The target is a DsrE family protein from the Terrabacteria group.

Target sequence: MASKVFALVSSGDREAALEVGLVYPLNAAKKGWMDEVKVIFFGPSERVAANDVEVQGRVKELLEAGVEVLACKWCADRMGITGKLEAAGIKVVYVGSIISDLLKEGWASLTF

Starting minibinder sequence: SNDEYAVFSEAEIEYMADAYEESKDDNLDGFMEAMYQSFFGGIQRLGVSADNVAKQMDARHEMMDEVFDNDLSKKEVKALLEELVAKFAEIMS

This is the structural model for those sequences.
Amino acid sequence: MASKVFALVSSGDREAALEVGLVYPLNAAKKGWMDEVKVIFFGPSERVAANDVEVQGRVKELLEAGVEVLACKWCADRMGITGKLEAAGIKVVYVGSIISDLLKEGWASLTF
Amino acid sequence: SNDEYAVFSEAEIEYMADAYEESKDDNLDGFMEAMYQSFFGGIQRLGVSADNVAKQMDARHEMMDEVFDNDLSKKEVKALLEELVAKFAEIMS
């Protein structure tokens, strides 16, 4: 039974992120539903995280709750938004090896 | 068909090709969203090993680079997606 979870947030719909994709990880961390929680933005969601101040506010709440927040560097570089993501406290990295390591460690994955 | 053992089903390949055509004159966000949801859905459904996921992500990025670096037709993107599925299957074999 997995006790750790990472959320893959890909939708370009800000409402999907604000109402679901970032809400579950925040509650899971704050309420202790899972022992460890991470969020990974990739694709169109990175554009939302780079430009939407309300989404950025939720990212700050996640960081304050001890949730590591990552974004796909491949996507971010092509979109030209790496600086904006980093300014919001998001670690912009190549996420392939990180996702593999999390899976090898038995983490549950959720895709939003 | 081999859909239950392929990371992308035939229906998903058609959907991604349609999303490409619909989003190519904008920023390809529709294509990217369709691709990532199909990819992560497929690796989860098949229980792809962590090592194979990493190799499949590399292959996916190579195909994505070709799509982003060129002005391709829908038919050409569909052919690349079919080639990518074959690479995914080879990685898992």
């Amino acid at each position: 039974m997995a006790s750790k979870v990472f959320a893959l947030v890909s939708s370009g719909d800000r409402e999907a992120a604000l109402e679901v994709g970032l809400v579950y990880p925040l509650n899971a961390a704050k309420k202790g539903w899972m022992d460890e929680v991470k969020v990974i933005f990739f694709g169109p969601s990175e554009r939302v995280a780079a430009n939407d101040v309300e989404v950025q506010g939720r990212v700050k709440e996640l960081l304050e709750a001890g949730v590591e927040v990552l974004a796909c560097k491949w996507c971010a570089d092509r979109m030209g938004i790496t600086g904006k993501l980093e300014a919001a406290g998001i670690k912009v990295v190549y996420v392939g090896s990180i996702i593999s390591d999390l899976l090898k460690e038995g983490w549950a994955s959720l895709t939003f | 068909s081999n859909d239950e053992y392929a990371v992308f089903s035939e229906a998903e390949i058609e959907y991604m090709a349609d999303a490409y055509e619909e989003s190519k004159d904008d920023n390809l966000d529709g294509f990217m969203e369709a691709m990532y949801q199909s990819f992560f859905g497929g690796i989860q459904r098949l229980g792809v090993s962590a090592d194979n996921v990493a190799k499949q992500m590399d292959a996916r990025h190579e195909m994505m680079d070709e799509v982003f670096d060129n002005d391709l037709s829908k038919k050409e993107v569909k052919a690349l997606l079919e080639e990518l599925v074959a690479k995914f299957a080879e990685i898992m074999s």

All structures and binding outcomes here are computed predictions, not measurements.

## Trial 1: binder Tyr36

Swapping tyrosine 36 to phenylalanine gives essentially no change in predicted affinity. In helix 2, either ring rests against target Phe42, Gly43 and Cys75, and phenylalanine also reaches Pro44. The hydroxyl therefore seems dispensable on this largely nonpolar patch. The starting design remains the reference.

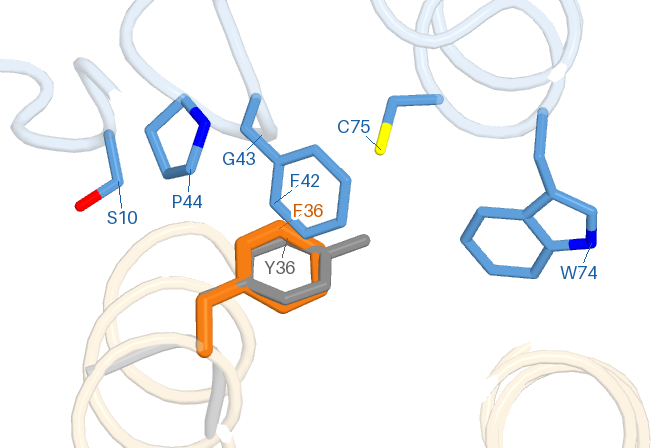
Tyrosine 36 (gray) to phenylalanine (orange), with target residues including Phe42, Gly43, Pro44 and Cys75 in blue. Here and below, any dashes link polar atoms that lie close in one sampled model; the description keeps to bonds found in a majority of the models.

## Trial 2: binder Val53

Valine 53 to isoleucine is predicted to be about indistinguishable from the reference and is not kept. Both side chains only graze target Ser100 and Leu103 from helix 3, so the extra carbon appears to add little packing.

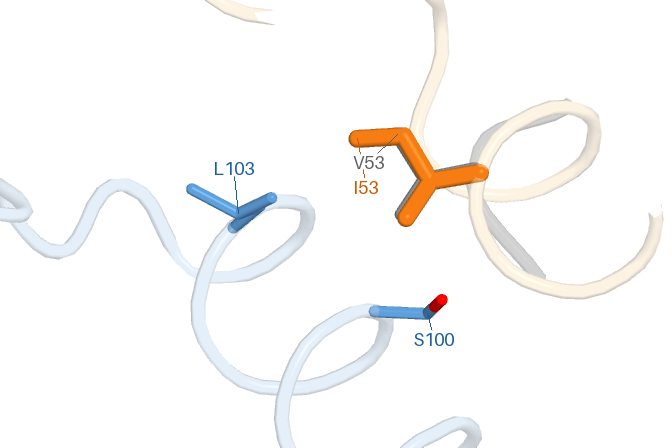
Valine 53 to isoleucine, beside target Ser100 and Leu103.

## Trial 3: binder Asp29 and Asp69

With aspartate 29 to glutamate and aspartate 69 to tyrosine, affinity is estimated to be lower than that of the reference. The aspartates form salt bridges with target Arg47 and Arg78, respectively, and the variant cannot be placed reliably. Disturbed charge pairing is plausible, but neither swap can be blamed alone.

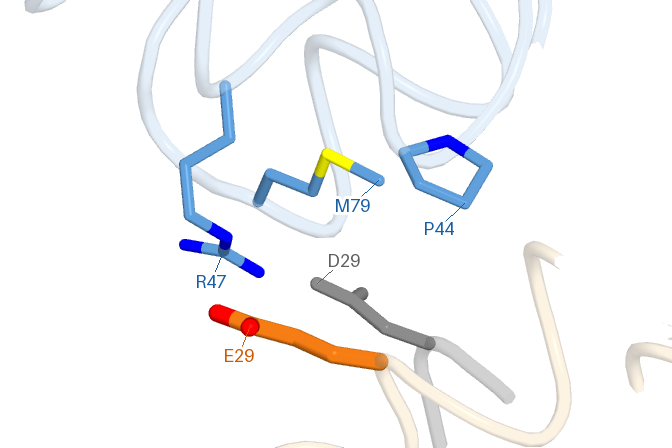
Aspartate 29 to glutamate, near target Pro44, Arg47 and Met79.

## Trial 4: binder Asp29 and Asp65

In the variant taking aspartate 29 to alanine and aspartate 65 to tyrosine, the modelled interaction is weakened. The swaps remove carboxylates that pair with target Arg47 and Arg78, and binder Asp65 also hydrogen-bonds to target Trp74 in the reference. Either loss could matter, but the new binding geometry is too uncertain to tell.

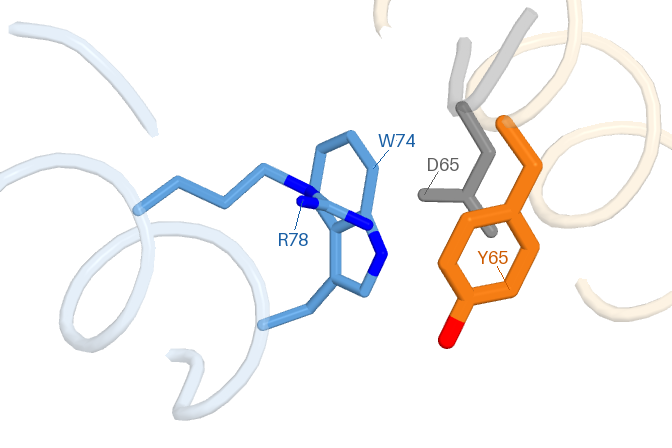
Aspartate 65 to tyrosine, beside target Trp74 and Arg78.

## Trial 5: binder Ala50

Alanine 50 to glycine makes a stronger predicted binder and becomes the reference. Glycine gives up alanine's packing against target Ser100 and Lys104 but keeps the backbone hydrogen bond to Ser100. Binder Val53 now settles against target Leu103, and binder Ala54 gains a backbone hydrogen bond to target Ser100. Removing the methyl may let helix 3 sit closer.

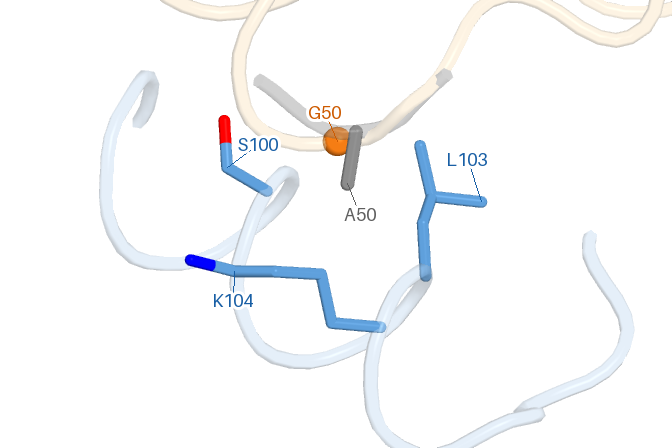
Alanine 50 to glycine, with target Ser100, Leu103 and Lys104.

## Trial 6: binder Ala54

The alanine 54 to glycine variant is expected to bind on par with the reference, which stays unchanged. The backbone hydrogen bond to target Ser100 persists, suggesting that this methyl neither helps nor obstructs much.

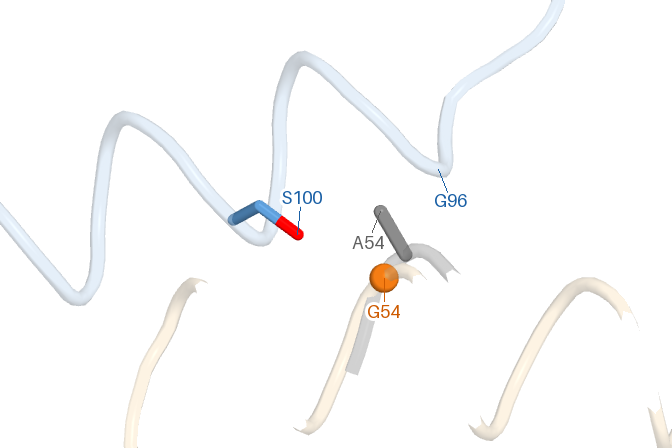
Alanine 54 to glycine, near target Gly96 and Ser100.

## Trial 7: binder Tyr5 and Ala54

Tyrosine 5 to asparagine, together with alanine 54 to glycine, gives a predicted gain in affinity, and both enter the reference. Binder position 5 lies in a loop with no lasting target contact before or after, while position 54 keeps its backbone bond to target Ser100. Since the glycine alone is neutral, the gain seems to need the asparagine, alone or in combination. The contacts do not show why.

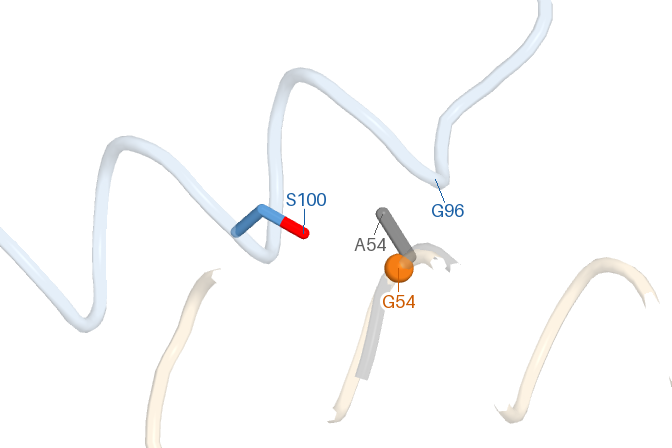
Alanine 54 to glycine, with target Gly96 and Ser100.

## Trial 8: binder Val53

Valine 53 to leucine is predicted to bind far more loosely than the reference. Valine now packs against target Leu103, whereas the leucine variant finds no dependable placement. Isoleucine is tolerated in trial 2, so branching close to the backbone may fit best, although that trial precedes the glycine swaps.

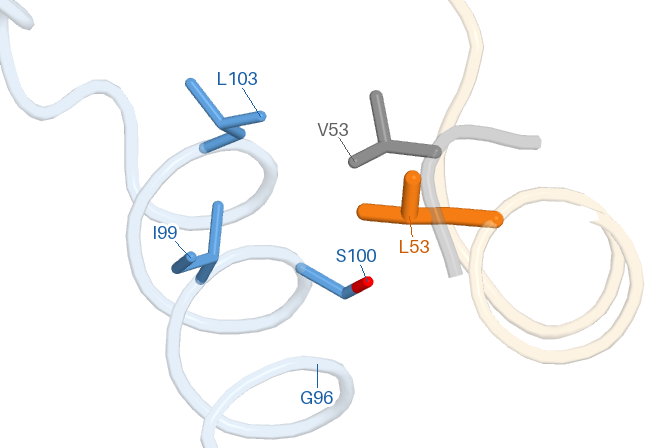
Valine 53 to leucine, among target Gly96, Ile99, Ser100 and Leu103.

## Trial 9: binder Asp29

For aspartate 29 to proline, estimated affinity is far below that of the reference. Aspartate lies against target Pro44 and forms a salt bridge with Arg47; proline scarcely reaches either. Binder Glu33 also loses its hydrogen bond to the backbone of target Gly12. Both the missing charge and proline's constraint on helix 2 may contribute.

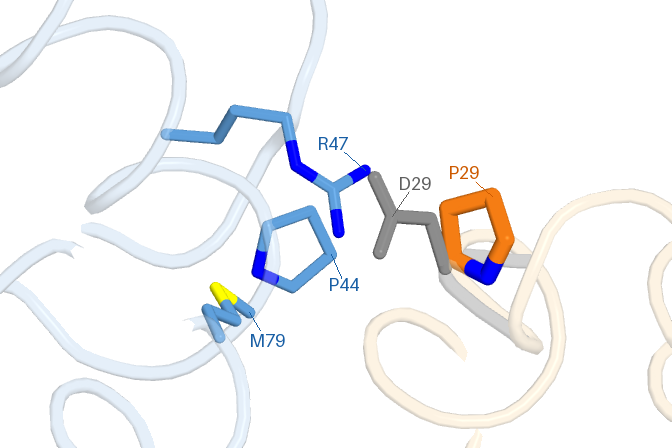
Aspartate 29 to proline, near target Pro44, Arg47 and Met79.

## Trial 10: binder Asp65

In the aspartate 65 to leucine variant, the computed interaction is weakened. Leucine still touches target Trp74 but can neither hydrogen-bond to it nor pair with Arg78. The salt bridge from binder Asp69 to target Arg78 and the bond from binder Gly54 to target Ser100 also disappear. Despite new packing elsewhere, a larger nonpolar group here may unsettle helix 3.

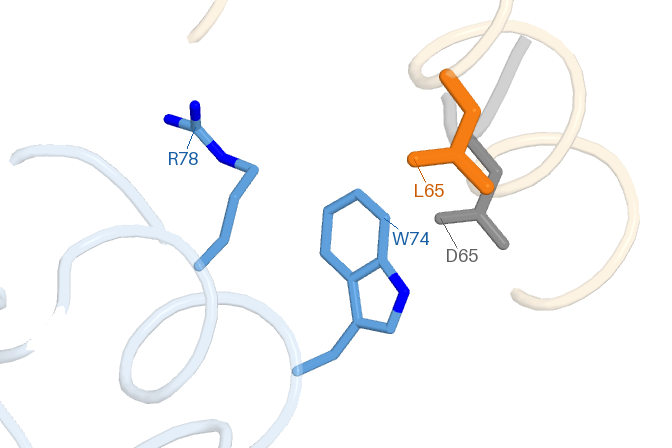
Aspartate 65 to leucine, beside target Trp74 and Arg78.

## Trial 11: binder Gly50 and Asp51

Glycine 50 to alanine with aspartate 51 to glutamate makes a weaker predicted binder than the reference. Alanine adds packing against target Ser100, Leu103 and Lys104, while the longer glutamate loses aspartate's salt bridge to Lys104. The result agrees with the preference for glycine in trial 5, but the glutamate's share is unresolved.

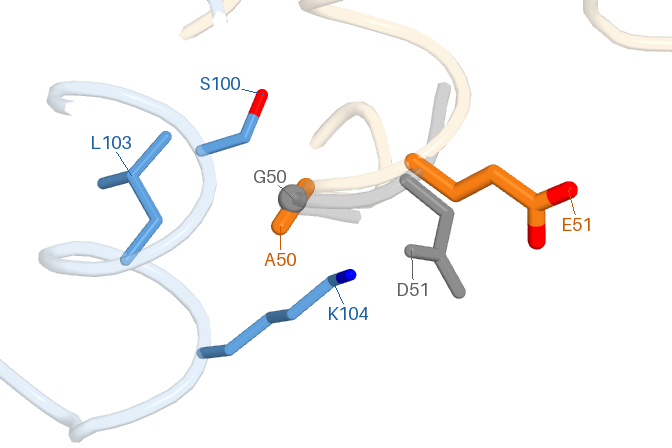
Glycine 50 to alanine and aspartate 51 to glutamate, with target Ser100, Leu103 and Lys104.

## Trial 12: binder Tyr36

Tyrosine 36 to histidine is expected to bind more weakly than the reference. Tyrosine here covers target Ser10, Phe42, Gly43 and Cys75, of which histidine retains only Phe42. Binder Gln37 also loses its hydrogen bond to the backbone of target Phe112. The smaller, more polar ring probably fills this patch less well.

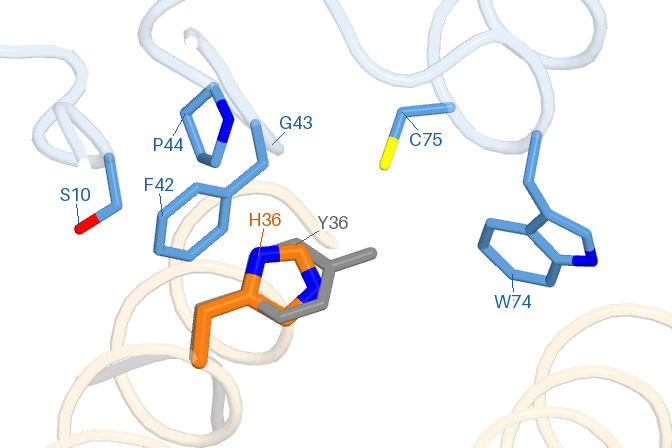
Tyrosine 36 to histidine, with target Ser10, Phe42, Gly43 and Cys75.

## Trial 13: binder Phe40 and Phe68

Phenylalanine 40 to isoleucine plus phenylalanine 68 to tyrosine gives a predicted loss in affinity. Isoleucine keeps target Phe42 but loses Leu8 and Ile99, and other helix 2 contacts rearrange. Tyrosine preserves the packing against target Trp74 and Arg78. This hints at poorer hydrophobic filling at position 40, though the swaps are not tested separately.

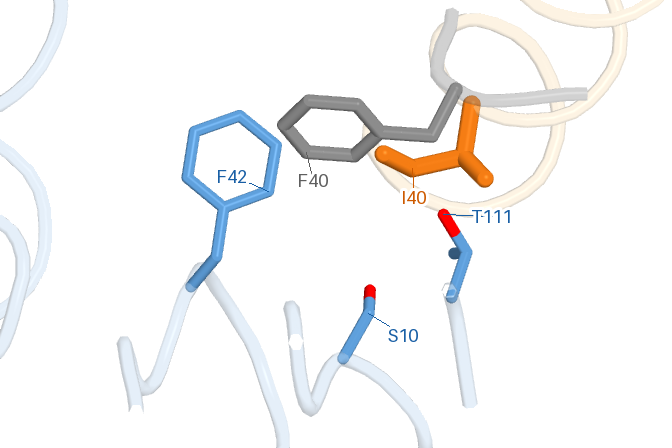
Phenylalanine 40 to isoleucine, with the old binder laid onto the new pose near target Ser10, Phe42 and Thr111.

## Trial 14: binder Tyr36

Tyrosine 36 to lysine comes out far looser than the reference in the prediction. Tyrosine's ring lies over target Ser10, Phe42, Gly43 and Cys75, while lysine yields no trustworthy arrangement of the complex. A flexible, charged chain is presumably a poor match for a surface that accepts tyrosine or phenylalanine.

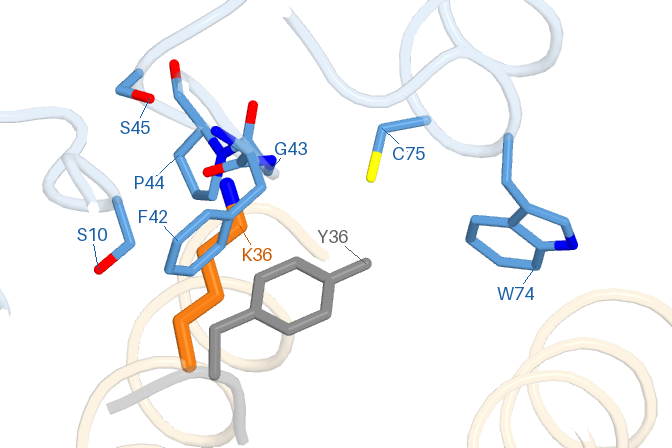
Tyrosine 36 to lysine, with the variant laid onto the earlier design's pose near target Ser10, Phe42, Gly43 and Cys75.

## Trial 15: binder Arg60

For arginine 60 to glutamine, affinity is estimated to be far higher, and this variant becomes the reference. Neither residue holds a consistent target contact from helix 3, though binder Phe40 gains packing against target Thr111. Removing a long, positive side chain may help indirectly, but the contacts do not explain so large a gain.

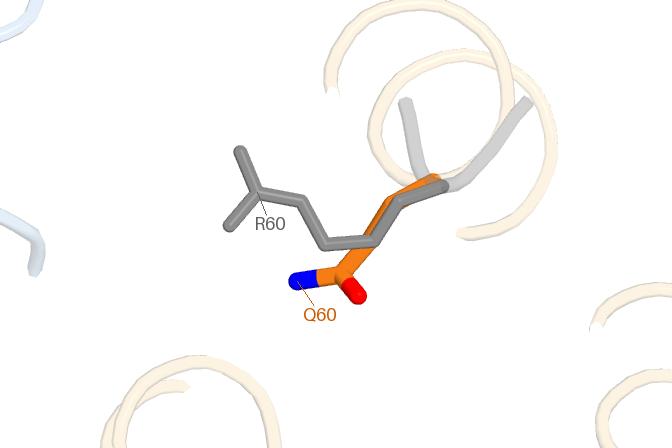
Arginine 60 to glutamine, with no target residue close enough to be drawn.

## Trial 16: binder Gly50

In the glycine 50 to asparagine variant, the modelled interaction is greatly weakened. Asparagine keeps the backbone bond to target Ser100 and adds packing against Ser100 and Lys104, but binder Met57 loses contact with target Ile99. As with alanine, a side chain here may prop helix 3 away from the target.

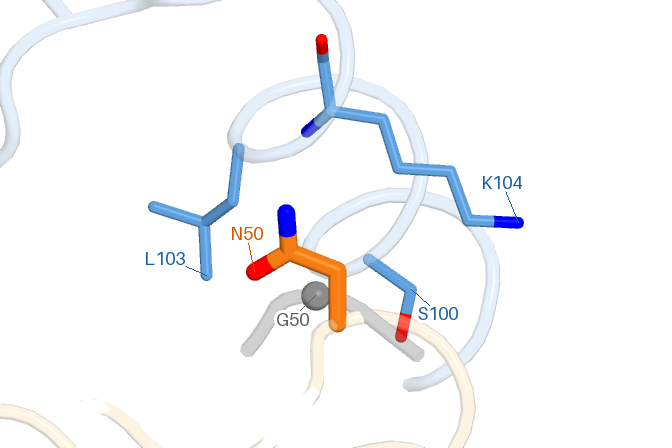
Glycine 50 to asparagine, beside target Ser100, Leu103 and Lys104.

## Trial 17: binder Asp65 and Phe68

Aspartate 65 to glycine with phenylalanine 68 to leucine is predicted to bind about as well as the reference and is not kept. Glycine loses the hydrogen bond to target Trp74 and the salt bridge to Arg78, while leucine packs against Trp74 but no longer Arg78. Unless the swaps compensate for each other, those polar bonds are dispensable, and the loss in trial 10 may reflect leucine's bulk at position 65.

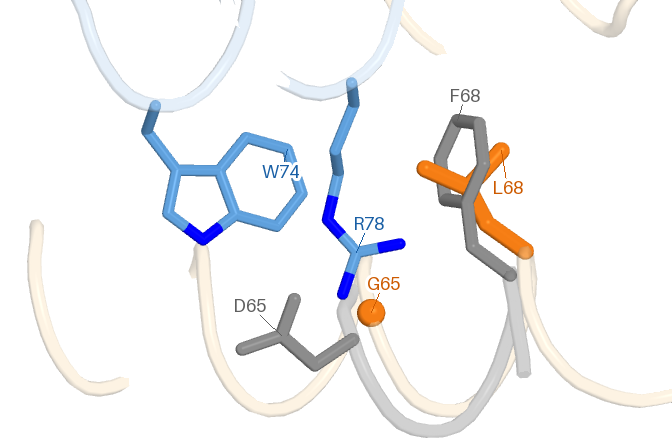
Phenylalanine 68 to leucine and aspartate 65 to glycine, with target Trp74 and Arg78.

## What the predictions favor

The best design comes from trial 15 and is predicted to bind far more strongly than the start, with a confidently modelled interface. It carries tyrosine 5 to asparagine, alanine 50 to glycine, alanine 54 to glycine and arginine 60 to glutamine.

Final sequence: SNDENAVFSEAEIEYMADAYEESKDDNLDGFMEAMYQSFFGGIQRLGVSGDNVGKQMDAQHEMMDEVFDNDLSKKEVKALLEELVAKFAEIMS

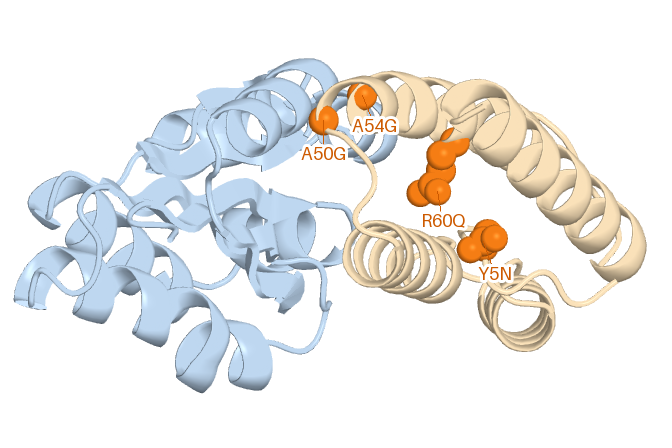
The final complex, with the target pale blue, the binder pale orange and side chains that differ from the start as orange spheres.

On binder helix 2, the predictions favor tyrosine or phenylalanine at position 36, over target Phe42, Gly43 and Cys75. They also support keeping binder Phe40 against target Leu8, Phe42, Ile99 and Thr111, and binder Asp29 opposite target Arg47, though much of that evidence comes from paired swaps.

On helix 3, they favor glycine at 50 beside target Ser100, valine at 53 against target Leu103, and accept alanine or glycine at 54. Binder Asp51 pairs with target Lys104, and binder Asp65 and Asp69 with target Arg78, although the charge at 65 appears negotiable. Binder His61, Met64 and Phe68 cover target Trp74. Outside the direct contacts, glutamine is favored at 60, as is asparagine at 5 alongside Gly54.

The predictions argue against proline at 29, histidine or lysine at 36, added bulk at 50, and leucine at 53 or 65.